Engineer: The target is a transcription regulator AsnC/Lrp ligand binding domain-containing protein from Thermoproteaceae.

Target sequence: MFEIFILVQTKVGKAFQVTEQIRSIPGIKSTYTVTGPYDIIASMEIENIESLEDIIKRIHAIDGVERTLTAMVIKKY

Starting nanobody, numbered sequentially along the chain: QLQLVESGGGLVQAGGSMRLSCAASRNIDNFYVGWHRQAPGKQRELVAKILLDYTEYADSVKGRFTISRDNTKNTVYLQMNSLKVEDTAVYYCAAFDLDTAETYWGQGTQVTVSS

Here is the predicted structure of the unmutated complex.
Amino acid sequence: MFEIFILVQTKVGKAFQVTEQIRSIPGIKSTYTVTGPYDIIASMEIENIESLEDIIKRIHAIDGVERTLTAMVIKKY
Amino acid sequence: QLQLVESGGGLVQAGGSMRLSCAASRNIDNFYVGWHRQAPGKQRELVAKILLDYTEYADSVKGRFTISRDNTKNTVYLQMNSLKVEDTAVYYCAAFDLDTAETYWGQGTQVTVSS
Repeated sequence: MFEIFILVQTKVGKAFQVTEQIRSIPGIKSTYTVTGPYDIIASMEIENIESLEDIIKRIHAIDGVERTLTAMVIKKY
Repeated sequence: QLQLVESGGGLVQAGGSMRLSCAASRNIDNFYVGWHRQAPGKQRELVAKILLDYTEYADSVKGRFTISRDNTKNTVYLQMNSLKVEDTAVYYCAAFDLDTAETYWGQGTQVTVSS
């Protein structure tokens, strides 16, 4: 099991619709709208690498997603 | 853009060992990398994958195959032990970009296991 954050930048005016679709993806633990260069942070805990690939593909399929950044947790303190 | 080049394939007797290499044209820390294979008349199947230190294997190869990476050489390896005739296939390296969801494929290397 490992923890992932995906930061999502959306097209102007799309953040709400994109957030709602991200929340519906199986495996997403929490979804936040944020300030800064990205609009959304999604968190998840996954058991296998195949689940991560599926989630990333689903996020990129959402209308209004411009770019993402995947941050994998290496260590918690 | 990412380029992947497989090497190390060839002819080997059943029970033997072989190591495949997948050399990437640049750093692959932000990629999940896997080995796939396609036997004649069969669909391509996942063999092994690696992300950071995490590895996953197809049931048919567990205990016989080991995937590893050398980040200083941007290279992923597949060590194949106790080879069987059923392992005969073209082996492909694939890398999935965790940020763009793009998949890159190598051209493949033939592995032939003779009885």

Analyst: All structures and outcomes here are computed rather than measured, so real binding may differ.

Engineer: Is the Y32F, A101R variant predicted to bind better than the starting design, worse, or the same?

Analyst: Far worse. In the starting binder, Y32 lies against target I49 and hydrogen bonds to target E53, while A101 rests on target H60. Phenylalanine lacks the hydroxyl, and arginine puts a long, charged chain where a methyl group was. The variant cannot be placed reliably on the target, so its contacts are unknown and neither mutation can be singled out. The starting design remains the parent.

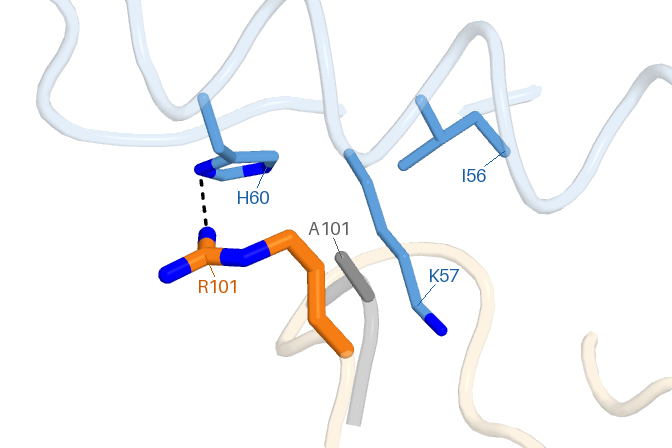
Binder A101R beside target I56, K57 and H60, with the old side chain gray, the new one orange and target residues blue. Only one of the repeated predictions is pictured each time, with dashes for its possible hydrogen bonds; the discussion ignores those that don't recur across predictions.

Engineer: Will E56T with D99N let the binder engage the target more strongly?

Analyst: Yes, more strongly in the prediction, and this becomes the parent. In CDR2, binder residue 56 trades contacts with target N48 and I49 for a hydrogen bond to target E50. In CDR3, N99 keeps the hydrogen bonds to target H60, T68 and T70. Binder K49 gains a salt bridge to target E53 as binder Y32 lets go of it. Removing negative charge near the acidic target helix plausibly helps, though the two mutations share the result.

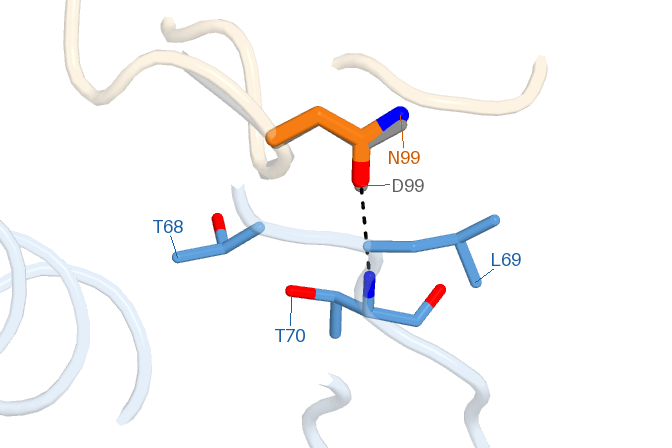
Binder D99N with target T68, L69 and T70.

Engineer: Do Y54F and N99V make this a weaker binder?

Analyst: Yes, it is predicted to be far weaker. Binder F54 in CDR2 still touches target F2 and adds M72, but V99 loses the hydrogen bonds to target H60 and T70, keeping only the one to T68. Valine has no polar side chain to offer the target backbone, which may be the cost, although this round does not isolate it.

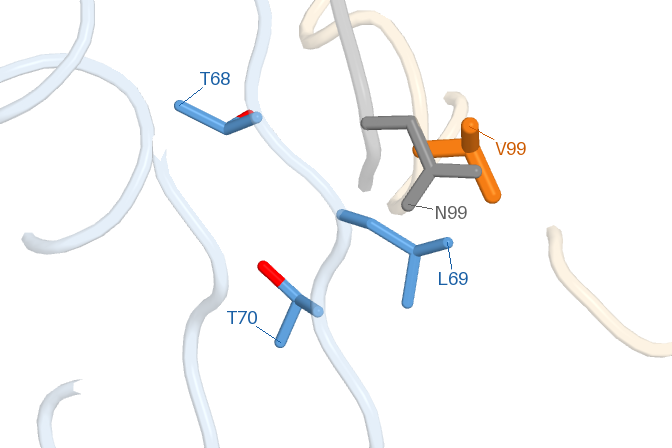
Binder N99V with target T68, L69 and T70.

Engineer: What happens to affinity when Y32W and L52I are introduced into the binder?

Analyst: Predicted affinity falls sharply. In CDR1, the parent's Y32 touches target I49 and E50, whereas tryptophan touches only I49. In CDR2, binder L52 rests on target M72, but isoleucine finds no lasting contact. The two are equally large and both hydrophobic, so branching closer to the backbone may spoil the fit. Either mutation could be responsible.

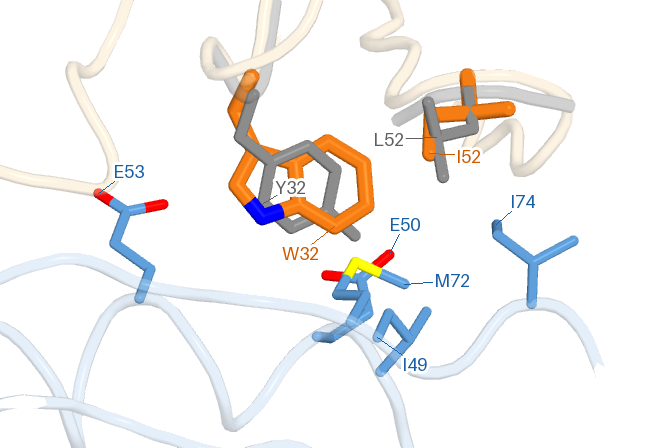
Binder Y32W and L52I with target I49, E50, E53, M72 and I74.

Engineer: Is Y32K alone predicted to be an improvement on the parent?

Analyst: No, a large step backward. Binder K32 gives up the tyrosine's contacts with target I49 and E50 and forms a salt bridge to target E53. Meanwhile, binder K49 switches its own bridge from target E53 to E50. The two lysines may be competing for one partner, so a new salt bridge need not be a net gain.

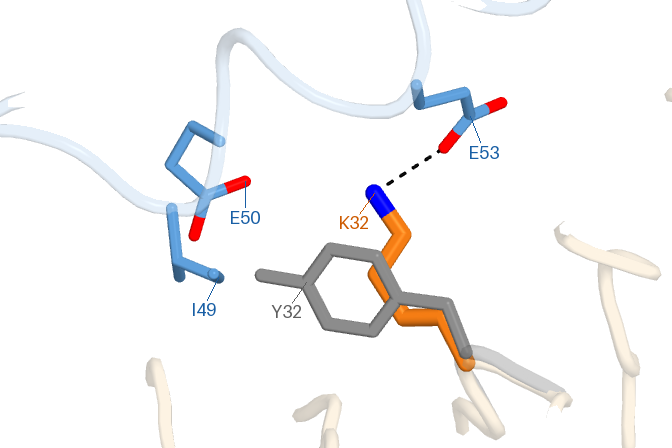
Binder Y32K with target I49, E50 and E53.

Engineer: Tell me whether Y32W with T100S improves affinity.

Analyst: No, computed affinity drops. Binder W32 touches target I49 and E50 as tyrosine does, and binder residue 100 only grazes target H60 either way. Binder Y54 even gains contact with target I49, so the contacts do not explain the loss. Both tryptophan variants fare poorly, which suggests that extra bulk at 32 is unwelcome, but each carries a second mutation.

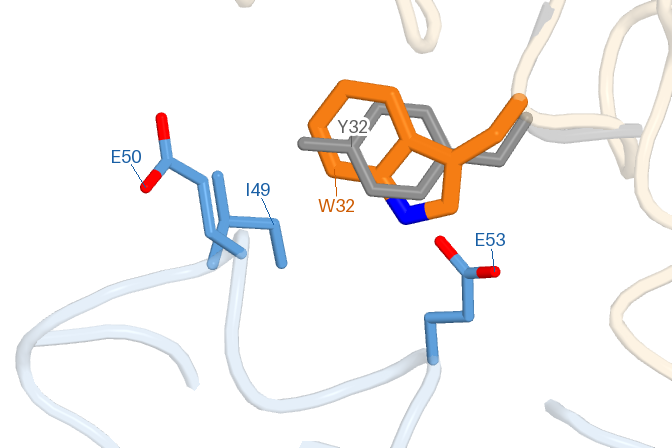
Binder Y32W with target I49, E50 and E53.

Engineer: Is Y32S better, worse, or the same as the parent for binding?

Analyst: Better, by prediction, and it is carried forward. Serine gives up the ring's contacts with target I49 and E50 and hydrogen bonds to target E53. Binder K49 now lies against target I49 and E53 while keeping its salt bridge, and binder A101 reaches target K57, although binder T56 loses its hold on target E50. A small polar residue seems to serve E53 while leaving its neighbors room to settle against the helix.

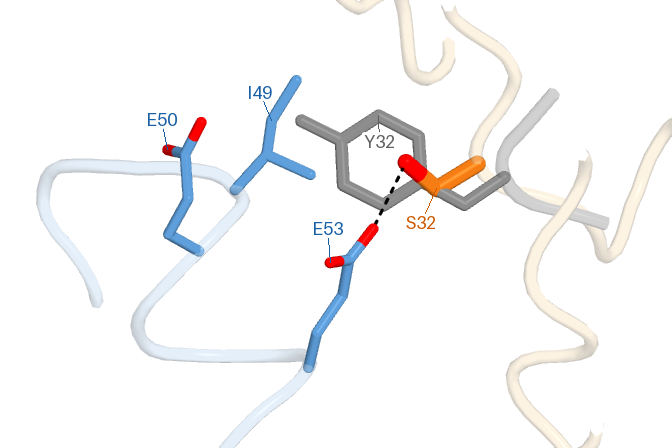
Binder Y32S with target I49, E50 and E53.

Engineer: Will K49N with F96Y let the binder engage more strongly?

Analyst: No, it is expected to engage far less strongly. In the parent, K49 in CDR2 pairs with target E53, and F96 in CDR3 covers target E53, I56 and K57. Asparagine is shorter than lysine and uncharged, so it cannot make that salt bridge, while tyrosine adds a hydroxyl to a packed ring. No dependable arrangement of the complex emerges, so these are only chemical guesses at the cause.

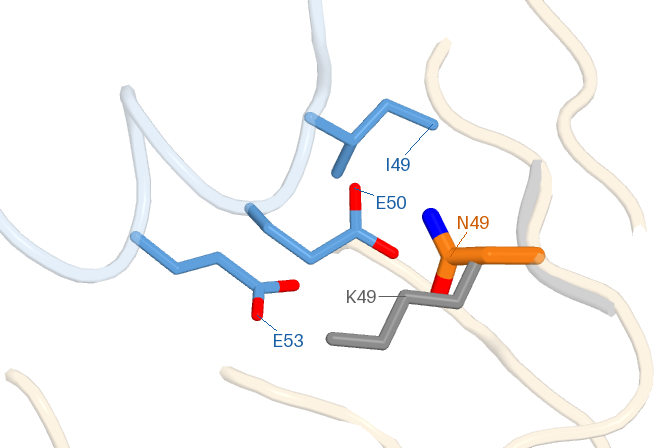
Binder K49N, laid onto the parent's pose, with target I49, E50 and E53.

Engineer: Do L52W and Y54K weaken the binder?

Analyst: No, modelled binding is about unchanged, and the parent stays. Binder W52 keeps target M72 and also reaches target I4 and L52. Binder K54 keeps target F2 and adds I49. Against that, binder L51 loses target M72. The gains and the loss may offset each other, and a wider spread of contacts is evidently not enough by itself.

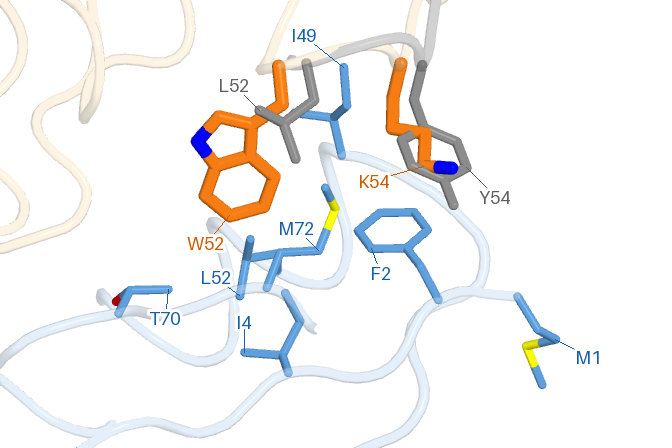
Binder L52W and Y54K with target F2, I4, I49, L52 and M72.

Engineer: What happens to affinity with Y54V and T100Q?

Analyst: Predicted affinity holds steady, so neither is kept. Binder V54 retains the contact with target F2 and adds I49, while Q100 only brushes target H60, as threonine does. Binder A101 slips off target K57. Position 54 apparently does not need an aromatic ring to meet F2, and position 100 seems to contribute little.

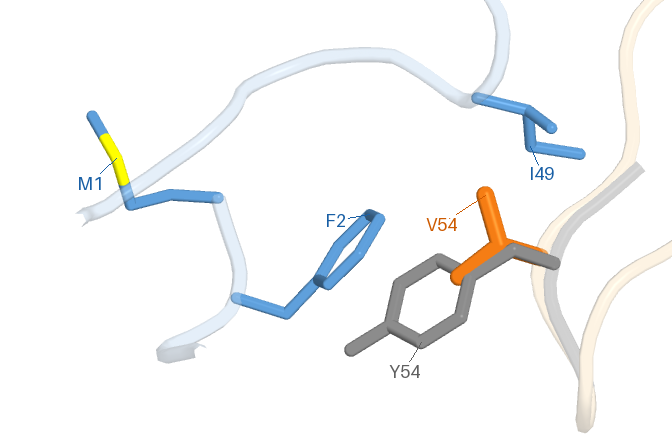
Binder Y54V with target M1, F2 and I49.

Engineer: Is N99E with A101G predicted to improve on the parent?

Analyst: No, it is a big step backward. Binder E99 gains a salt bridge to target R67 but loses the hydrogen bond to the backbone of target T70. Without alanine's methyl group, binder G101 hardly reaches target I56, K57 and H60. Contacts also shift around binder K49, L51 and L98. The new charge pair seems a poor exchange for a well-seated CDR3, though the blame cannot be divided.

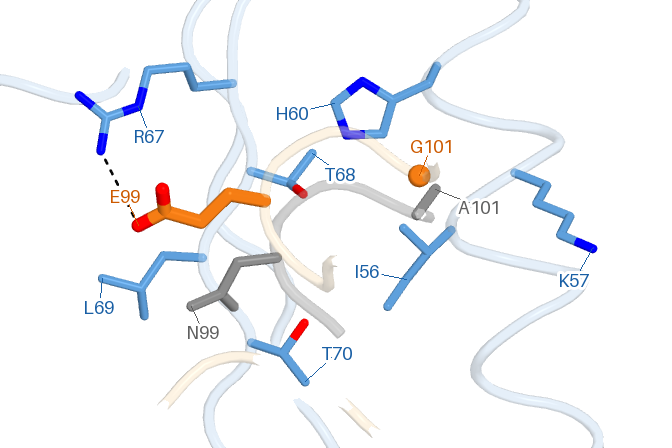
Binder N99E and A101G with target I56, K57, H60, R67, T68 and T70.

Engineer: Tell me whether N99Q alone improves affinity.

Analyst: No, expected affinity drops. Binder Q99 preserves the hydrogen bonds to target H60, T68 and T70 and adds packing against L69 and T70, so the contacts offer no clear reason. Glutamine carries the same amide one carbon farther out, and fitting that extra length against the target strand may cost strain or flexibility.

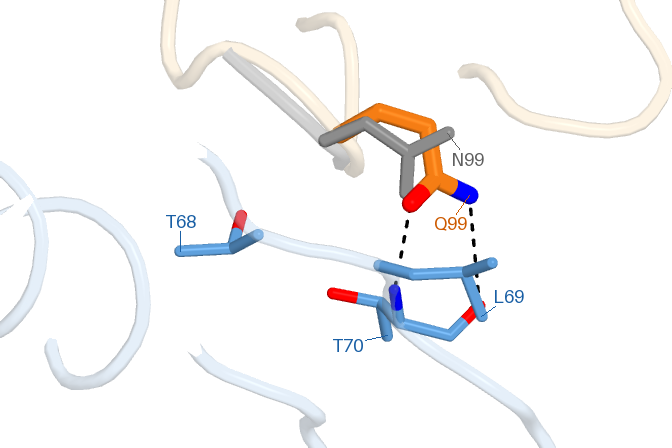
Binder N99Q with target T68, L69 and T70.

Engineer: Is F96L with L98V better, worse, or the same for binding?

Analyst: Far worse in the prediction. Binder L96 still touches target E53 and K57 but no longer I56. Binder V98 keeps target I56 and its backbone hydrogen bond to T70, yet falls short of target L52 and M72. Both mutations shrink hydrophobic side chains, probably leaving the surface between the target's helix and strand underfilled.

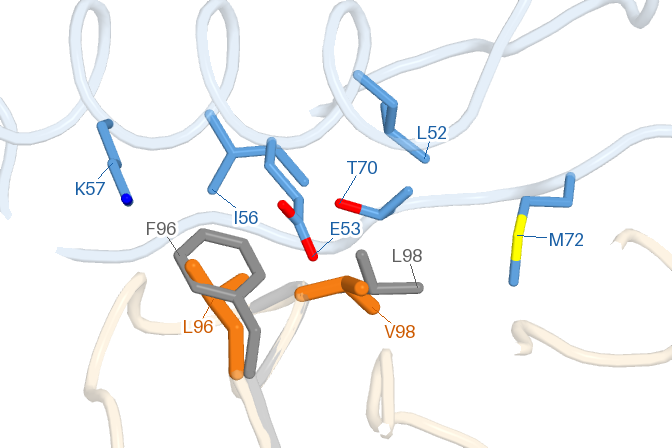
Binder F96L and L98V with target L52, E53, I56, K57, T70 and M72.

Engineer: Does K49E with F96L make a weaker binder?

Analyst: Yes, a much weaker one is predicted. Binder E49 still touches target I49, but the salt bridge is gone and a negative charge now sits close to target E50 and E53. Binder L96 again loses target I56. Repulsion is a likely contributor, but F96L appears in both this round and the previous one and may carry part of the cost.

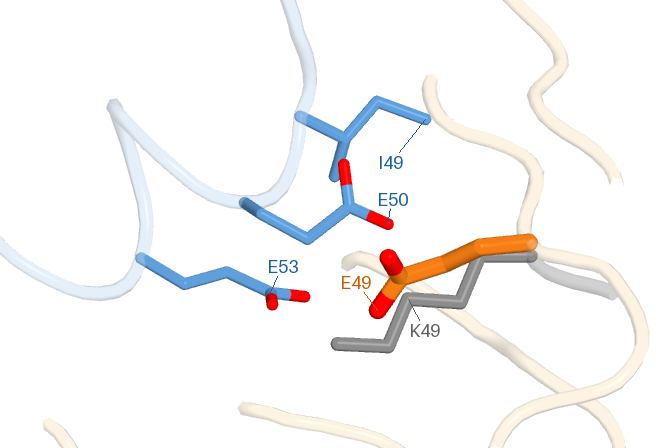
Binder K49E with target I49, E50 and E53.

Engineer: What happens to affinity when Y54F is introduced by itself?

Analyst: Computed affinity holds steady, and the parent is unchanged. Either ring rests on target F2, so the hydroxyl seems dispensable. This points to N99V as the likelier cause of the loss when it is paired with Y54F, although that round has a different parent.

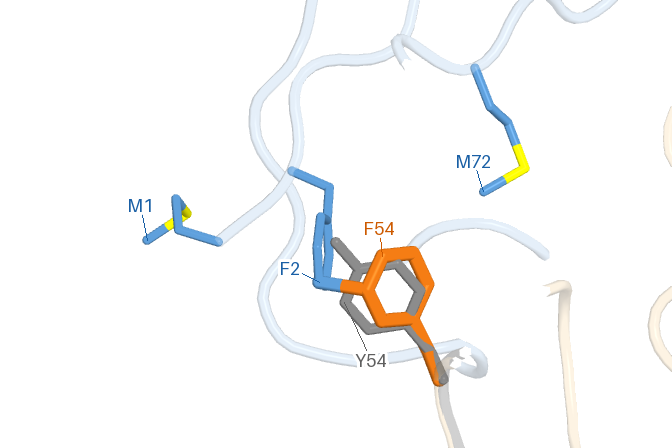
Binder Y54F with target M1, F2 and M72.

Engineer: Is A101E predicted to be an improvement?

Analyst: No, a large step backward. Binder A101 nestles against target I56, K57 and H60, whereas glutamate touches only H60 and forms no salt bridge with K57. Binder K49 also loses its packing against target E53. The site appears to suit a compact nonpolar group, which fits the poor results of the pairs containing arginine or glycine here.

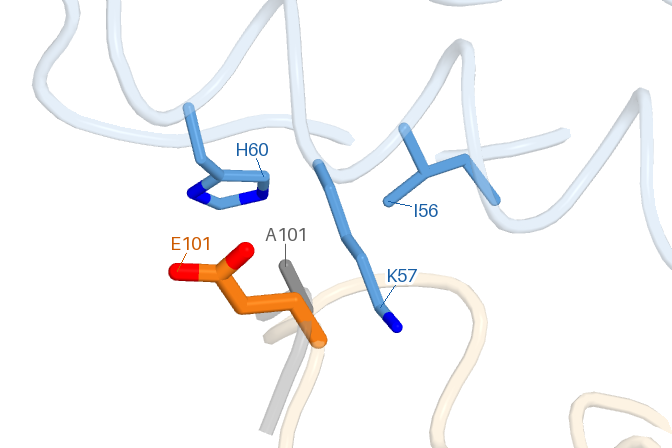
Binder A101E with target I56, K57 and H60.

Engineer: Tell me whether L98F improves affinity.

Analyst: No, predicted affinity drops. Binder F98 keeps leucine's contacts with target L52, I56, T70 and M72 and adds E53, while binder L51 gains target F2. Nothing in those contacts accounts for the drop. Taken with the valine variant, it suggests that this spot fits leucine's size and shape better than either a shorter chain or a rigid ring.

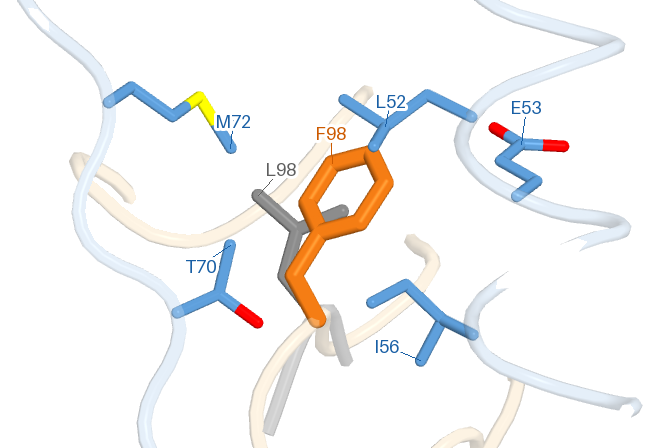
Binder L98F with target L52, E53, I56, T70 and M72.

Engineer: Is Y54K with T56A better, worse, or the same as the parent?

Analyst: It is predicted to bind better, and it becomes the parent. Binder K54 lies against target F2 as tyrosine does. Binder T56 only skims target I49 and E50, alanine skims just I49, and binder L51 gains contact with target F2. Added positive charge may suit the acidic helix, though no new salt bridge appears. Y54K gives no gain alongside L52W, so it cannot take the credit alone.

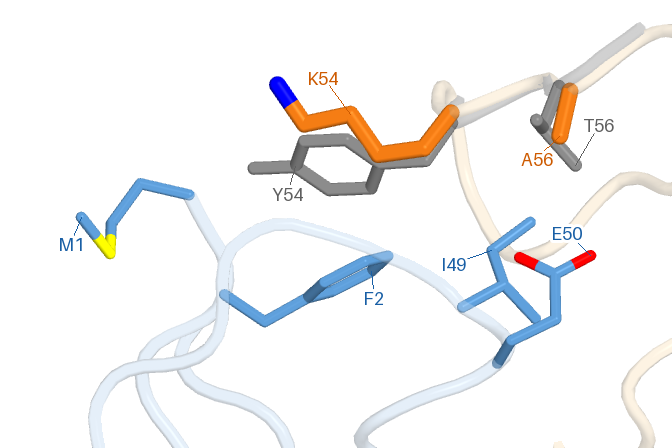
Binder Y54K and T56A with target M1, F2, I49 and E50.

Engineer: Will T55V with F96Y let the binder engage more strongly?

Analyst: No, less strongly as modelled, so neither is kept. Binder residue 55 scarcely meets target I49 in either form. Binder Y96 gains a hydrogen bond to the backbone of target E53, but both it and binder A101 lose target K57. Satisfying the hydroxyl may pull the ring out of place, though an effect of T55V cannot be excluded.

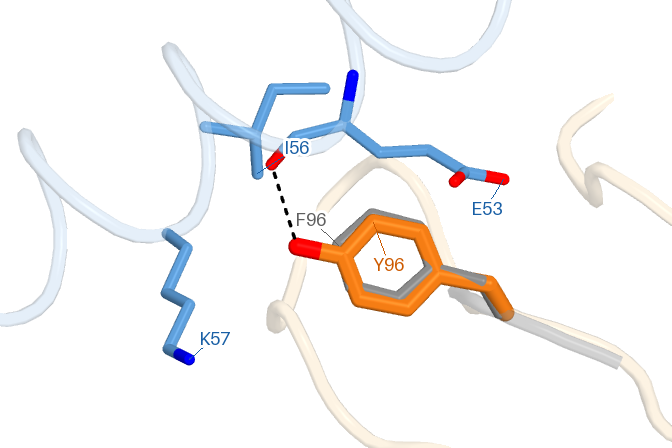
Binder F96Y with target E53, I56 and K57.

Engineer: Which design comes out best overall?

Analyst: The one carrying Y32S, Y54K, E56A and D99N relative to the start. It is predicted to bind far better than the starting nanobody, and its interface is modelled with confidence.

Final sequence: QLQLVESGGGLVQAGGSMRLSCAASRNIDNFSVGWHRQAPGKQRELVAKILLDKTAYADSVKGRFTISRDNTKNTVYLQMNSLKVEDTAVYYCAAFDLNTAETYWGQGTQVTVSS

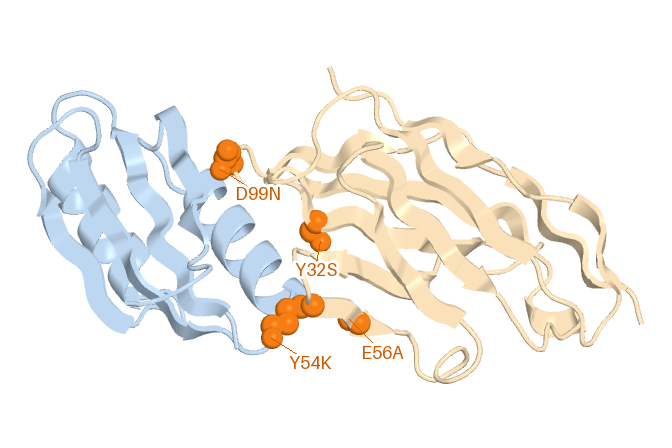
The whole final complex, with the target pale blue, the binder pale orange and the side chains that differ from the start as orange spheres.

Engineer: What does this target want from a binder?

Analyst: The predictions favor a closely fitted CDR3. Binder F96 covers target E53, I56 and K57, binder L98 spans target I56, T70 and M72, and the methyl of binder A101 tucks against target I56, K57 and H60. At binder position 99 they favor a short, neutral amide that hydrogen bonds to the backbone of target T70.

Near the acidic target E50 and E53, they favor a small polar residue at binder 32, a lysine at 49 for the salt bridge, and a small uncharged residue at 56. Binder L51 and L52 supply hydrophobic contact with the patch formed by target F2, I49 and M72. Binder 54 accepts several kinds of side chain, with lysine in the best design, and 100 appears peripheral.

They argue against bulk or a lysine at binder 32, negative charge at 49 or 101, and resizing the side chains at 96, 98, 99 or 101, even when the replacement makes new contacts.